Nanobody variants against a Cystobacterineae CENP-V/GFA domain-containing protein

Target sequence: MPEKNDVIRTATCACGQVELEGRGPPIIHVECFCDDCQEGGRRIEALPNAPSPRGPLGGTDFLLYRKDRLRVSRGESLLSGFKLKDASETRRLVATCCNSGMFMDMGPGPHWYSVYGNRFTGELPPLELRTCTRFKPAGVELPKDVPNHPSFLSVRFMTKLFLAWIPMLLKR

Starting nanobody (VHH): QLQLVESGGGLVQAGGSMRLSCAASGSITGYLMGWHRQAPGKQRELVAAIFQDVAAYDDSVKGRFTISRDNTKNTVYLQMNSLKVEDTAVYYCARADLYRGEFDYWGQGTQVTVSS

A model of the two together, with the target as the first chain:
């Protein structure tokens, strides 16, 4: 059964001063290996005492939430964003109190935020797929527990984005 | 650049049927395709969308309209049955990239007029 829209999941920075709340089920739980997520991870890891946003396989876990289903419940003034390139619309939001990467905001077009999965404090929905696995670290062998897609293009992933977006378009 | 050309509009009696076609100048595989309509004095609204074999509809047309696609012809269809006067509008075909969250290509539109 899909979970109810009133379930709350909480993501916190390492020191607890920043908190995000996700309402209802995320769109999807994915692990991403793309070049931008590798570089984003390296930049966050270079900050003093920063917890790594990447997991043991070298990928980055994300829970994707509709923008109307994610809020900063505590510590919004402590969030600071950076871009990998000046021309990018994507900002990676970091809790400056402890340098924890919290989520990505990809600008006004996409209807979701990508929340770093390792910041959640409770039980997560299962991982559903891995993307851009062609960029995985050398020597890493990926489990065969979920589909491993070499690129971003996955019918399952795109279908979930589609289904989440349509209700927002129909409401204007 | 991708071009979308709608056809099949015209005048139809209430209760009748009509099929709209949207021919794309390039591949539509992997994209969301949608039909929007704009009635006089109203905002443009999405009425139907399709990604792969999954379709979604506005409540006002559900059960009466069917969106479909033929990727080998790069064509999207809108079958409209049980037409009502309030379905009178210019109908637009559009393509969206789900990662960008926007419809990035639009046709010029085709007029559908439903007479009582």
């Amino acid at each position: 059964m899909p979970e109810k829209n009133d379930v709350i999941r909480t993501a916190t920075c390492a020191c607890g001063q920043v908190e995000l709340e996700g309402r209802g089920p995320p769109i999807i739980h994915v692990e991403c290996f793309c070049d931008d997520c590798q570089e984003g991870g390296r930049r966050i890891e270079a900050l003093p005492n920063a917890p790594s946003p990447r997991g043991p396989l070298g990928g980055t876990d994300f829970l994707l939430y509709r923008k109307d289903r994610l809020r900063v419940s505590r510590g919004e003034s402590l969030l600071s964003g950076f871009k990998l390139k000046d021309a990018s619309e994507t900002r990676r939001l970091v809790a400056t109190c402890c340098n924890s990467g919290m989520f990505m905001d990809m600008g006004p077009g996409p209807h979701w935020y990508s929340v770093y999965g390792n910041r959640f404090t409770g039980e997560l929905p299962p991982l559903e797929l891995r993307t851009c696995t062609r960029f995985k670290p050398a020597g890493v062998e990926l489990p065969k527990d979920v589909p491993n897609h070499p690129s971003f293009l996955s019918v399952r992933f795109m279908t979930k984005l589609f289904l989440a977006w349509i209700p927002m378009l129909l409401k204007r | 650049q991708l071009q979308l050309v709608e056809s099949g509009g015209g005048l139809v009696q209430a209760g009748g049927s009509m099929r709209l076609s949207c021919a794309a100048s390039g591949s539509i595989t992997g994209y969301l395709m949608g039909w929007h309509r704009q009635a006089p004095g109203k905002q443009r609204e999405l009425v139907a969308a399709i990604f792969q074999d999954v379709a979604a509809y506005d409540d006002s047309v559900k059960g009466r309209f069917t969106i479909s696609r033929d990727n080998t012809k790069n064509t999207v269809y809108l079958q409209m049955n049980s037409l009502k006067v309030e379905d009178t509008a210019v109908y637009y075909c559009a393509r969206a990239d789900l990662y960008r969250g926007e419809f990035d290509y639009w046709g010029q539109g085709t007029q559908v007029t439903v007479s009582s």

The site is mostly a hydrophobic, helical surface running from V155 to L170 of the target, together with W112 on a strand and the neighbouring loops. At the start, the binder's CDR3 sets L98 against target M158, F162 and W165, and Y99 against target W112, F152, M158 and L161. Binder L32 in CDR1 and A49, F51 and V54 in CDR2 gather around target F162, while framework L46 meets target L169 and L170.

Numbering is sequential along each chain and follows no antibody scheme. All structures and effects on binding described here are computed, and none is measured. Each round makes one mutation in the incumbent, the best design so far.

Round 1 makes G101S in CDR3, which scores far above the starting design. Glycine only grazes target G109 and W165. Serine rests against target P110, H111 and W165 and hydrogen bonds to H111, including its backbone, which probably anchors CDR3 to this loop. Binder L46 and A49 also pick up target I166. The variant becomes the incumbent.

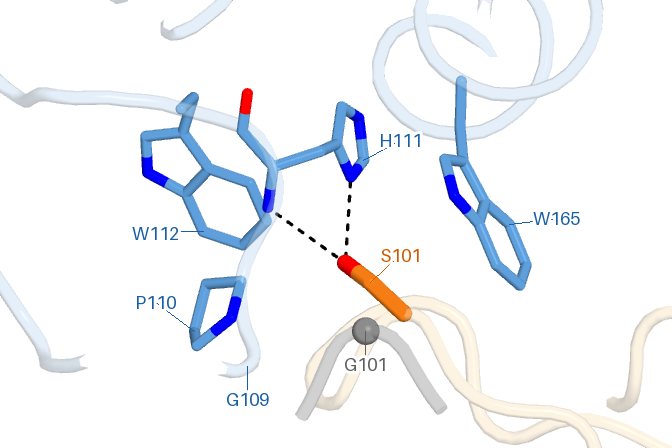
G101S beside target G109, P110, H111 and W165, with the old side chain gray, the new one orange and target residues blue. Here and below, any dashes link polar atoms that lie close in one sampled model; the text follows the consensus of the predictions, so the two can differ.

In round 2, L98F in CDR3 scores far below the incumbent. Leucine lies against target M158, F162 and W165. The ring may be too bulky for that space, but the variant cannot be placed reliably, so no contacts confirm this.

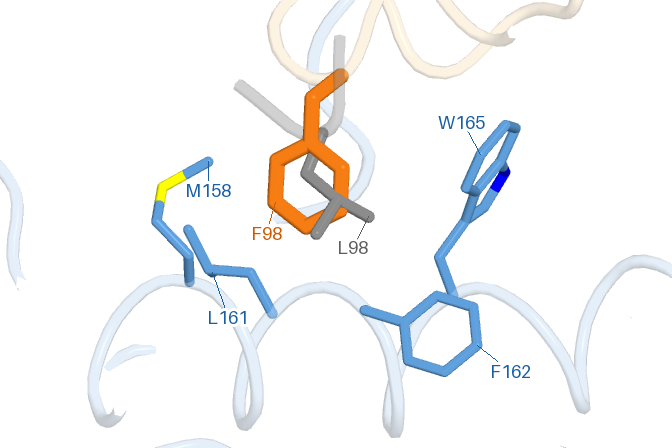
L98F among target M158, L161, F162 and W165.

Round 3 tries L98D, and it scores far below the incumbent. The model settles on no trustworthy arrangement. Burying a negative charge where leucine meets target methionine and aromatic rings would be expected to be costly.

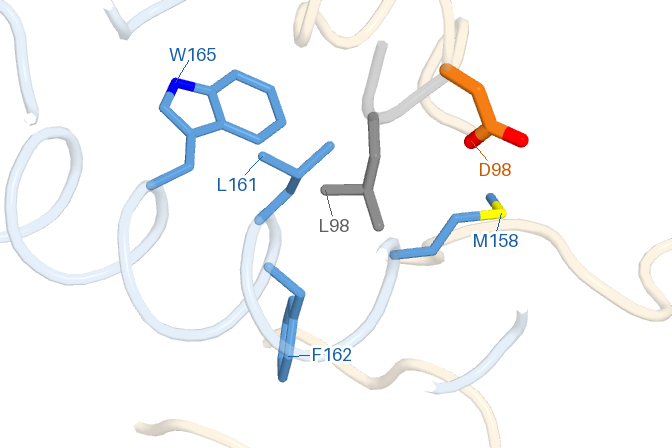
L98D laid onto the earlier design's pose, with target M158, L161, F162 and W165.

Y99F, the CDR3 mutation of round 4, scores about level with the incumbent and is not kept. Tyrosine here contacts target W112, F152 and L153; phenylalanine retains these and adds M158 and L161. The hydroxyl appears dispensable, and the added contacts bring no evident benefit.

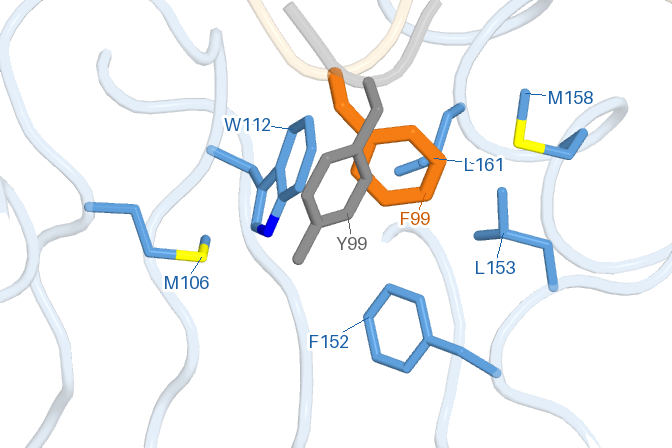
Y99F with target W112, F152, L153, M158 and L161.

With L98Y in round 5, the design scores far below the incumbent. No dependable pose shows what replaces leucine's packing on the target helix, though the result fits a poor tolerance for rings here.

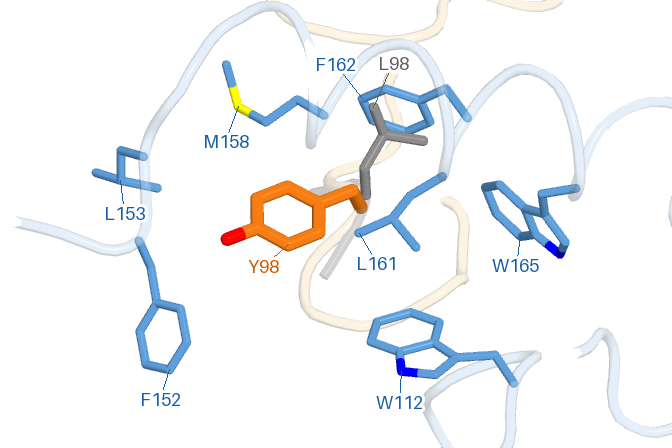
L98Y near target M158, L161, F162 and W165.

Round 6 introduces Y99L, which scores above the incumbent. Leucine gives up tyrosine's contacts with target W112 and F152, keeps L153 and reaches M158. A smaller aliphatic side chain may settle more easily against these nonpolar residues, although the contacts alone do not explain the gain. Y99L is carried forward with G101S.

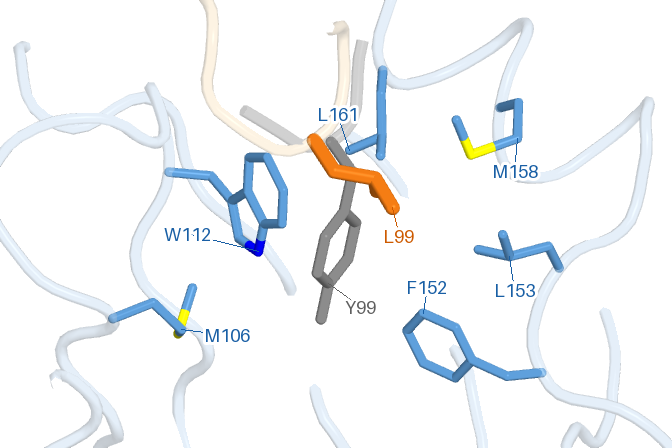
Y99L with target W112, F152, L153 and M158.

In round 7, L98W scores far below the incumbent. Leucine now contacts target M158, L161, F162 and W165, and tryptophan loses W165. Binder L99 also comes away from target L153 and M158, suggesting that the large ring displaces CDR3. A new hydrogen bond from binder S101 to the backbone of target G109 does not make up the difference.

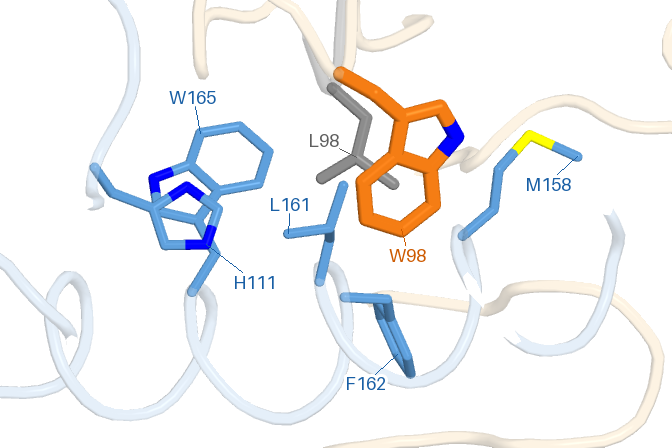
L98W among target M158, L161, F162 and W165.

Round 8 makes F51L in CDR2 and scores about the same as the incumbent, so F51 stays. Leucine holds on to target M158 and F162 but loses T159. Hydrophobic cover of the methionine and phenylalanine seems sufficient, with or without a ring.

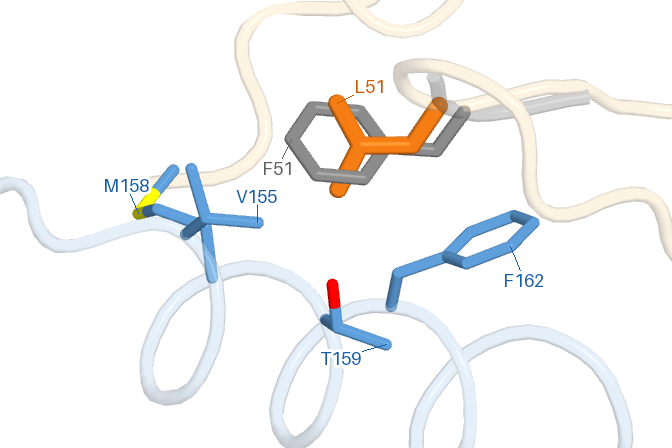
F51L beside target M158, T159 and F162.

L98K, in round 9, scores far below the incumbent. Its placement is too uncertain to read contacts from. Like aspartate, lysine brings a charge to leucine's nonpolar surroundings, and neither sign of charge appears to suit them.

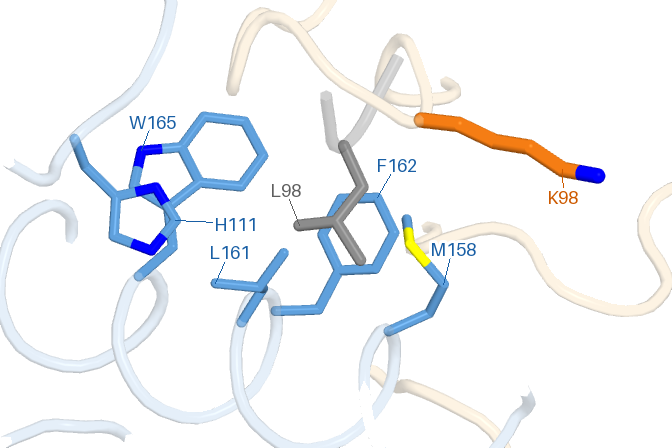
L98K with target M158, L161, F162 and W165.

Round 10 tests L98V, which scores below the incumbent. Valine still touches target L161 and F162 but no longer M158 or W165. The loss is milder than with rings or charges, plausibly because valine has suitable chemistry and only lacks reach.

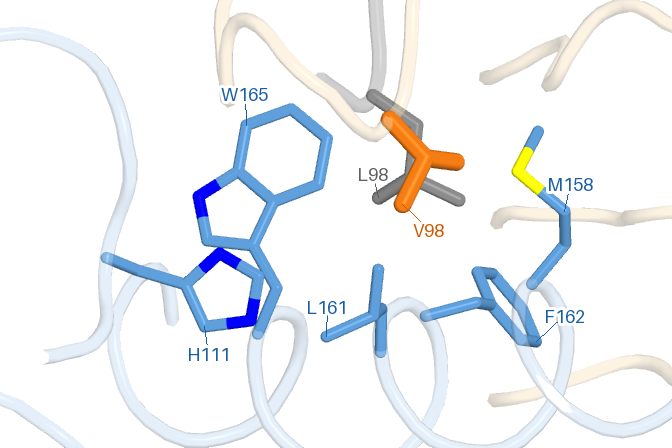
L98V among target M158, L161, F162 and W165.

With S101A in round 11, the design scores far below the incumbent. Alanine stays against target P110 and W165, but the packing and hydrogen bonds with H111 disappear, and binder L98 loses target L161. Since the mutation removes only the hydroxyl, that group's bonding is the likely source of serine's advantage.

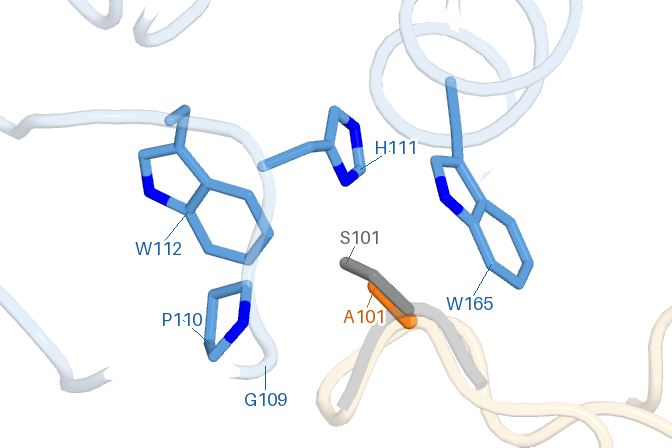
S101A beside target P110, H111 and W165.

Round 12 makes L98Y, this time alongside L99, and it scores far below the incumbent. Tyrosine keeps target M158 and F162 but trades L161 and W165 for L153. Binder A49 and V54 lose target F162, and binder L99 loses target M158. Binder L32 and V54 gain target I166 and L163 respectively, and binder S101 bonds to the backbone of target G109. The ring seems to push the whole interface into a poorer fit.

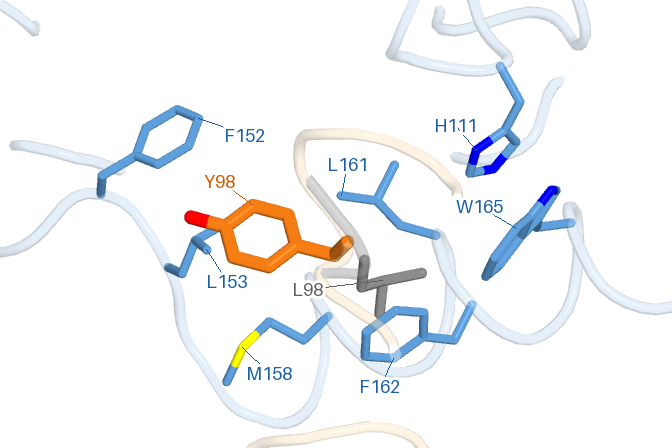
L98Y with target L153, M158, L161, F162 and W165.

In round 13, L32A in CDR1 scores above the incumbent. Leucine contacts target F162 and W165, whereas alanine meets only F162, and binder L98 loses target L161. These losses do not explain an improvement, though relief of crowding near the target's aromatic rings is one possibility. L32A joins G101S and Y99L in the incumbent.

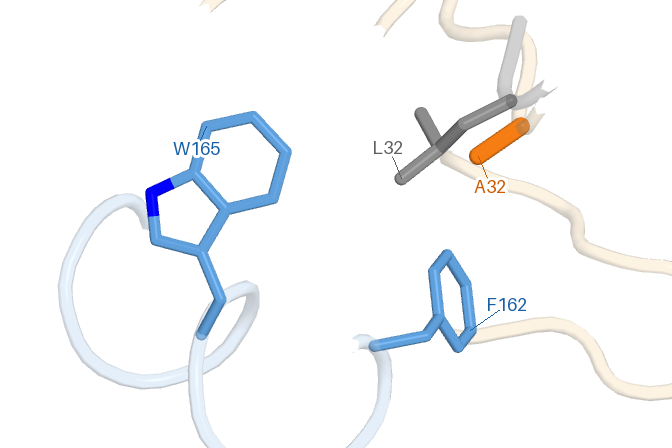
L32A next to target F162 and W165.

V54L, the CDR2 mutation of round 14, scores on a par with the incumbent and is not retained. Both side chains lie against target L163, and the extra carbon finds no new partner.

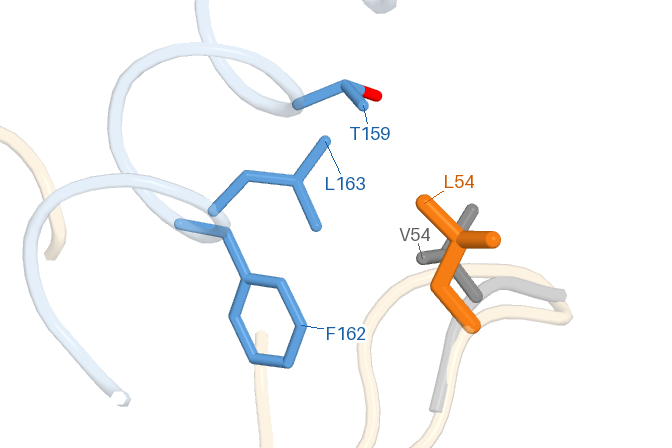
V54L near target T159, F162 and L163.

Round 15 tries L99I, which scores about even with the incumbent, leaving L99 in place. Isoleucine keeps target L153 and M158 and drops F152, which leucine touches in this design. Neither that contact nor the position of the branch seems to matter much.

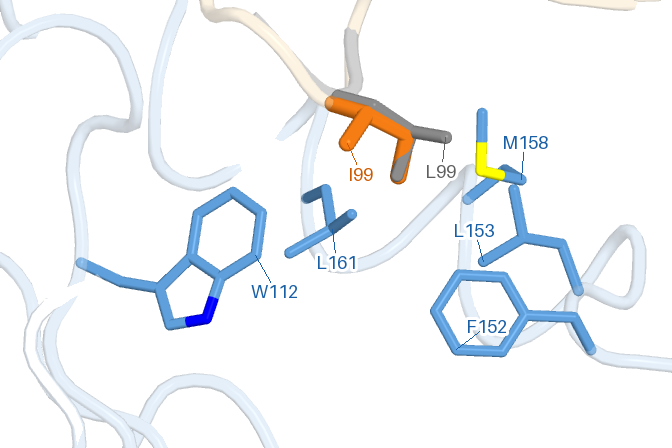
L99I with target F152, L153 and M158.

With S101G in round 16, the design scores below the incumbent. Glycine forfeits the packing on target P110 and H111 and the hydrogen bonds to H111, and merely brushes G109 and W165. Serine's advantage thus persists alongside A32 and L99.

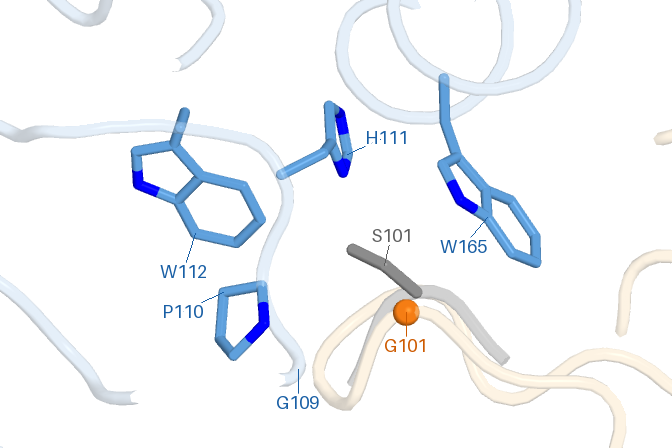
S101G beside target G109, P110, H111 and W165.

In round 17, Q52E in CDR2 scores about level with the incumbent and is not kept. Either residue leans on target V155, and the added charge forms no salt bridge, which may be why little changes.

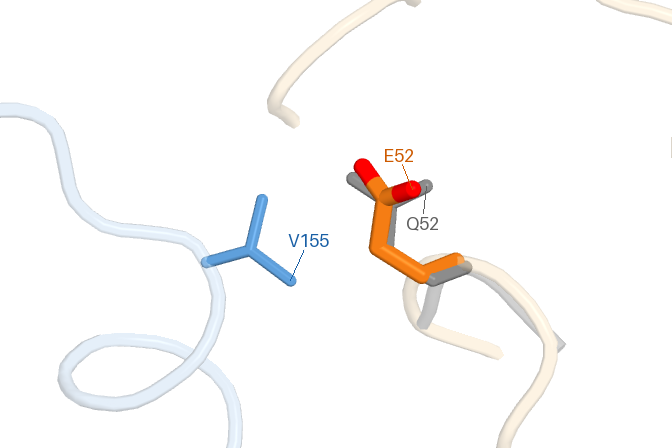
Q52E next to target V155.

The best design overall is the incumbent from round 13, which carries L32A, Y99L and G101S. It scores far above the start, and its interface is predicted with confidence.

Its sequence is: QLQLVESGGGLVQAGGSMRLSCAASGSITGYAMGWHRQAPGKQRELVAAIFQDVAAYDDSVKGRFTISRDNTKNTVYLQMNSLKVEDTAVYYCARADLLRSEFDYWGQGTQVTVSS

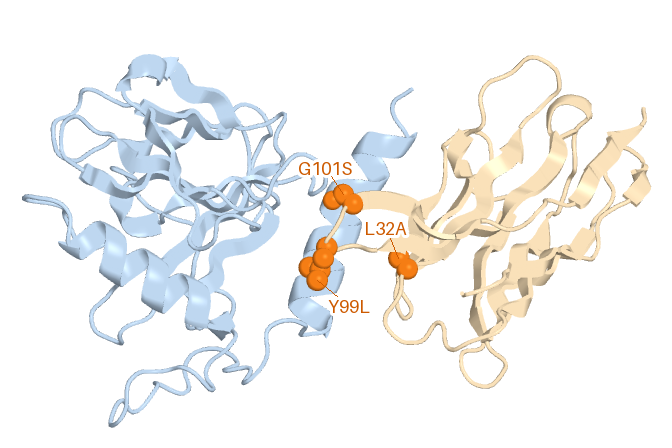
The whole final complex, with the target pale blue, the binder pale orange and the side chains that differ from the start as orange spheres.

The predictions favor a binder that covers the target's hydrophobic helical surface with moderately sized side chains and hydrogen bonds to the adjacent loop. CDR3 is the most sensitive part tested. Binder position 98 does best with leucine against target M158, F162 and W165. Position 101 favors serine, which bonds to target H111. At position 99, leucine or isoleucine against target L153 and M158 is preferred to an aromatic residue, and in CDR1, alanine at 32 is preferred to leucine beside target F162.

CDR2 accepts the conservative mutations tried at 51, 52 and 54 with little change in predicted binding. The final model also places binder L46 on target I166, L169 and L170, binder A96 and F103 on target W165, and binder E45 and D58 in salt bridges with target R172, though no round tests their importance. The changes to avoid, by these predictions, are a ring or a charge at binder 98, to a lesser degree shortening it to valine, and removing the hydroxyl at binder 101.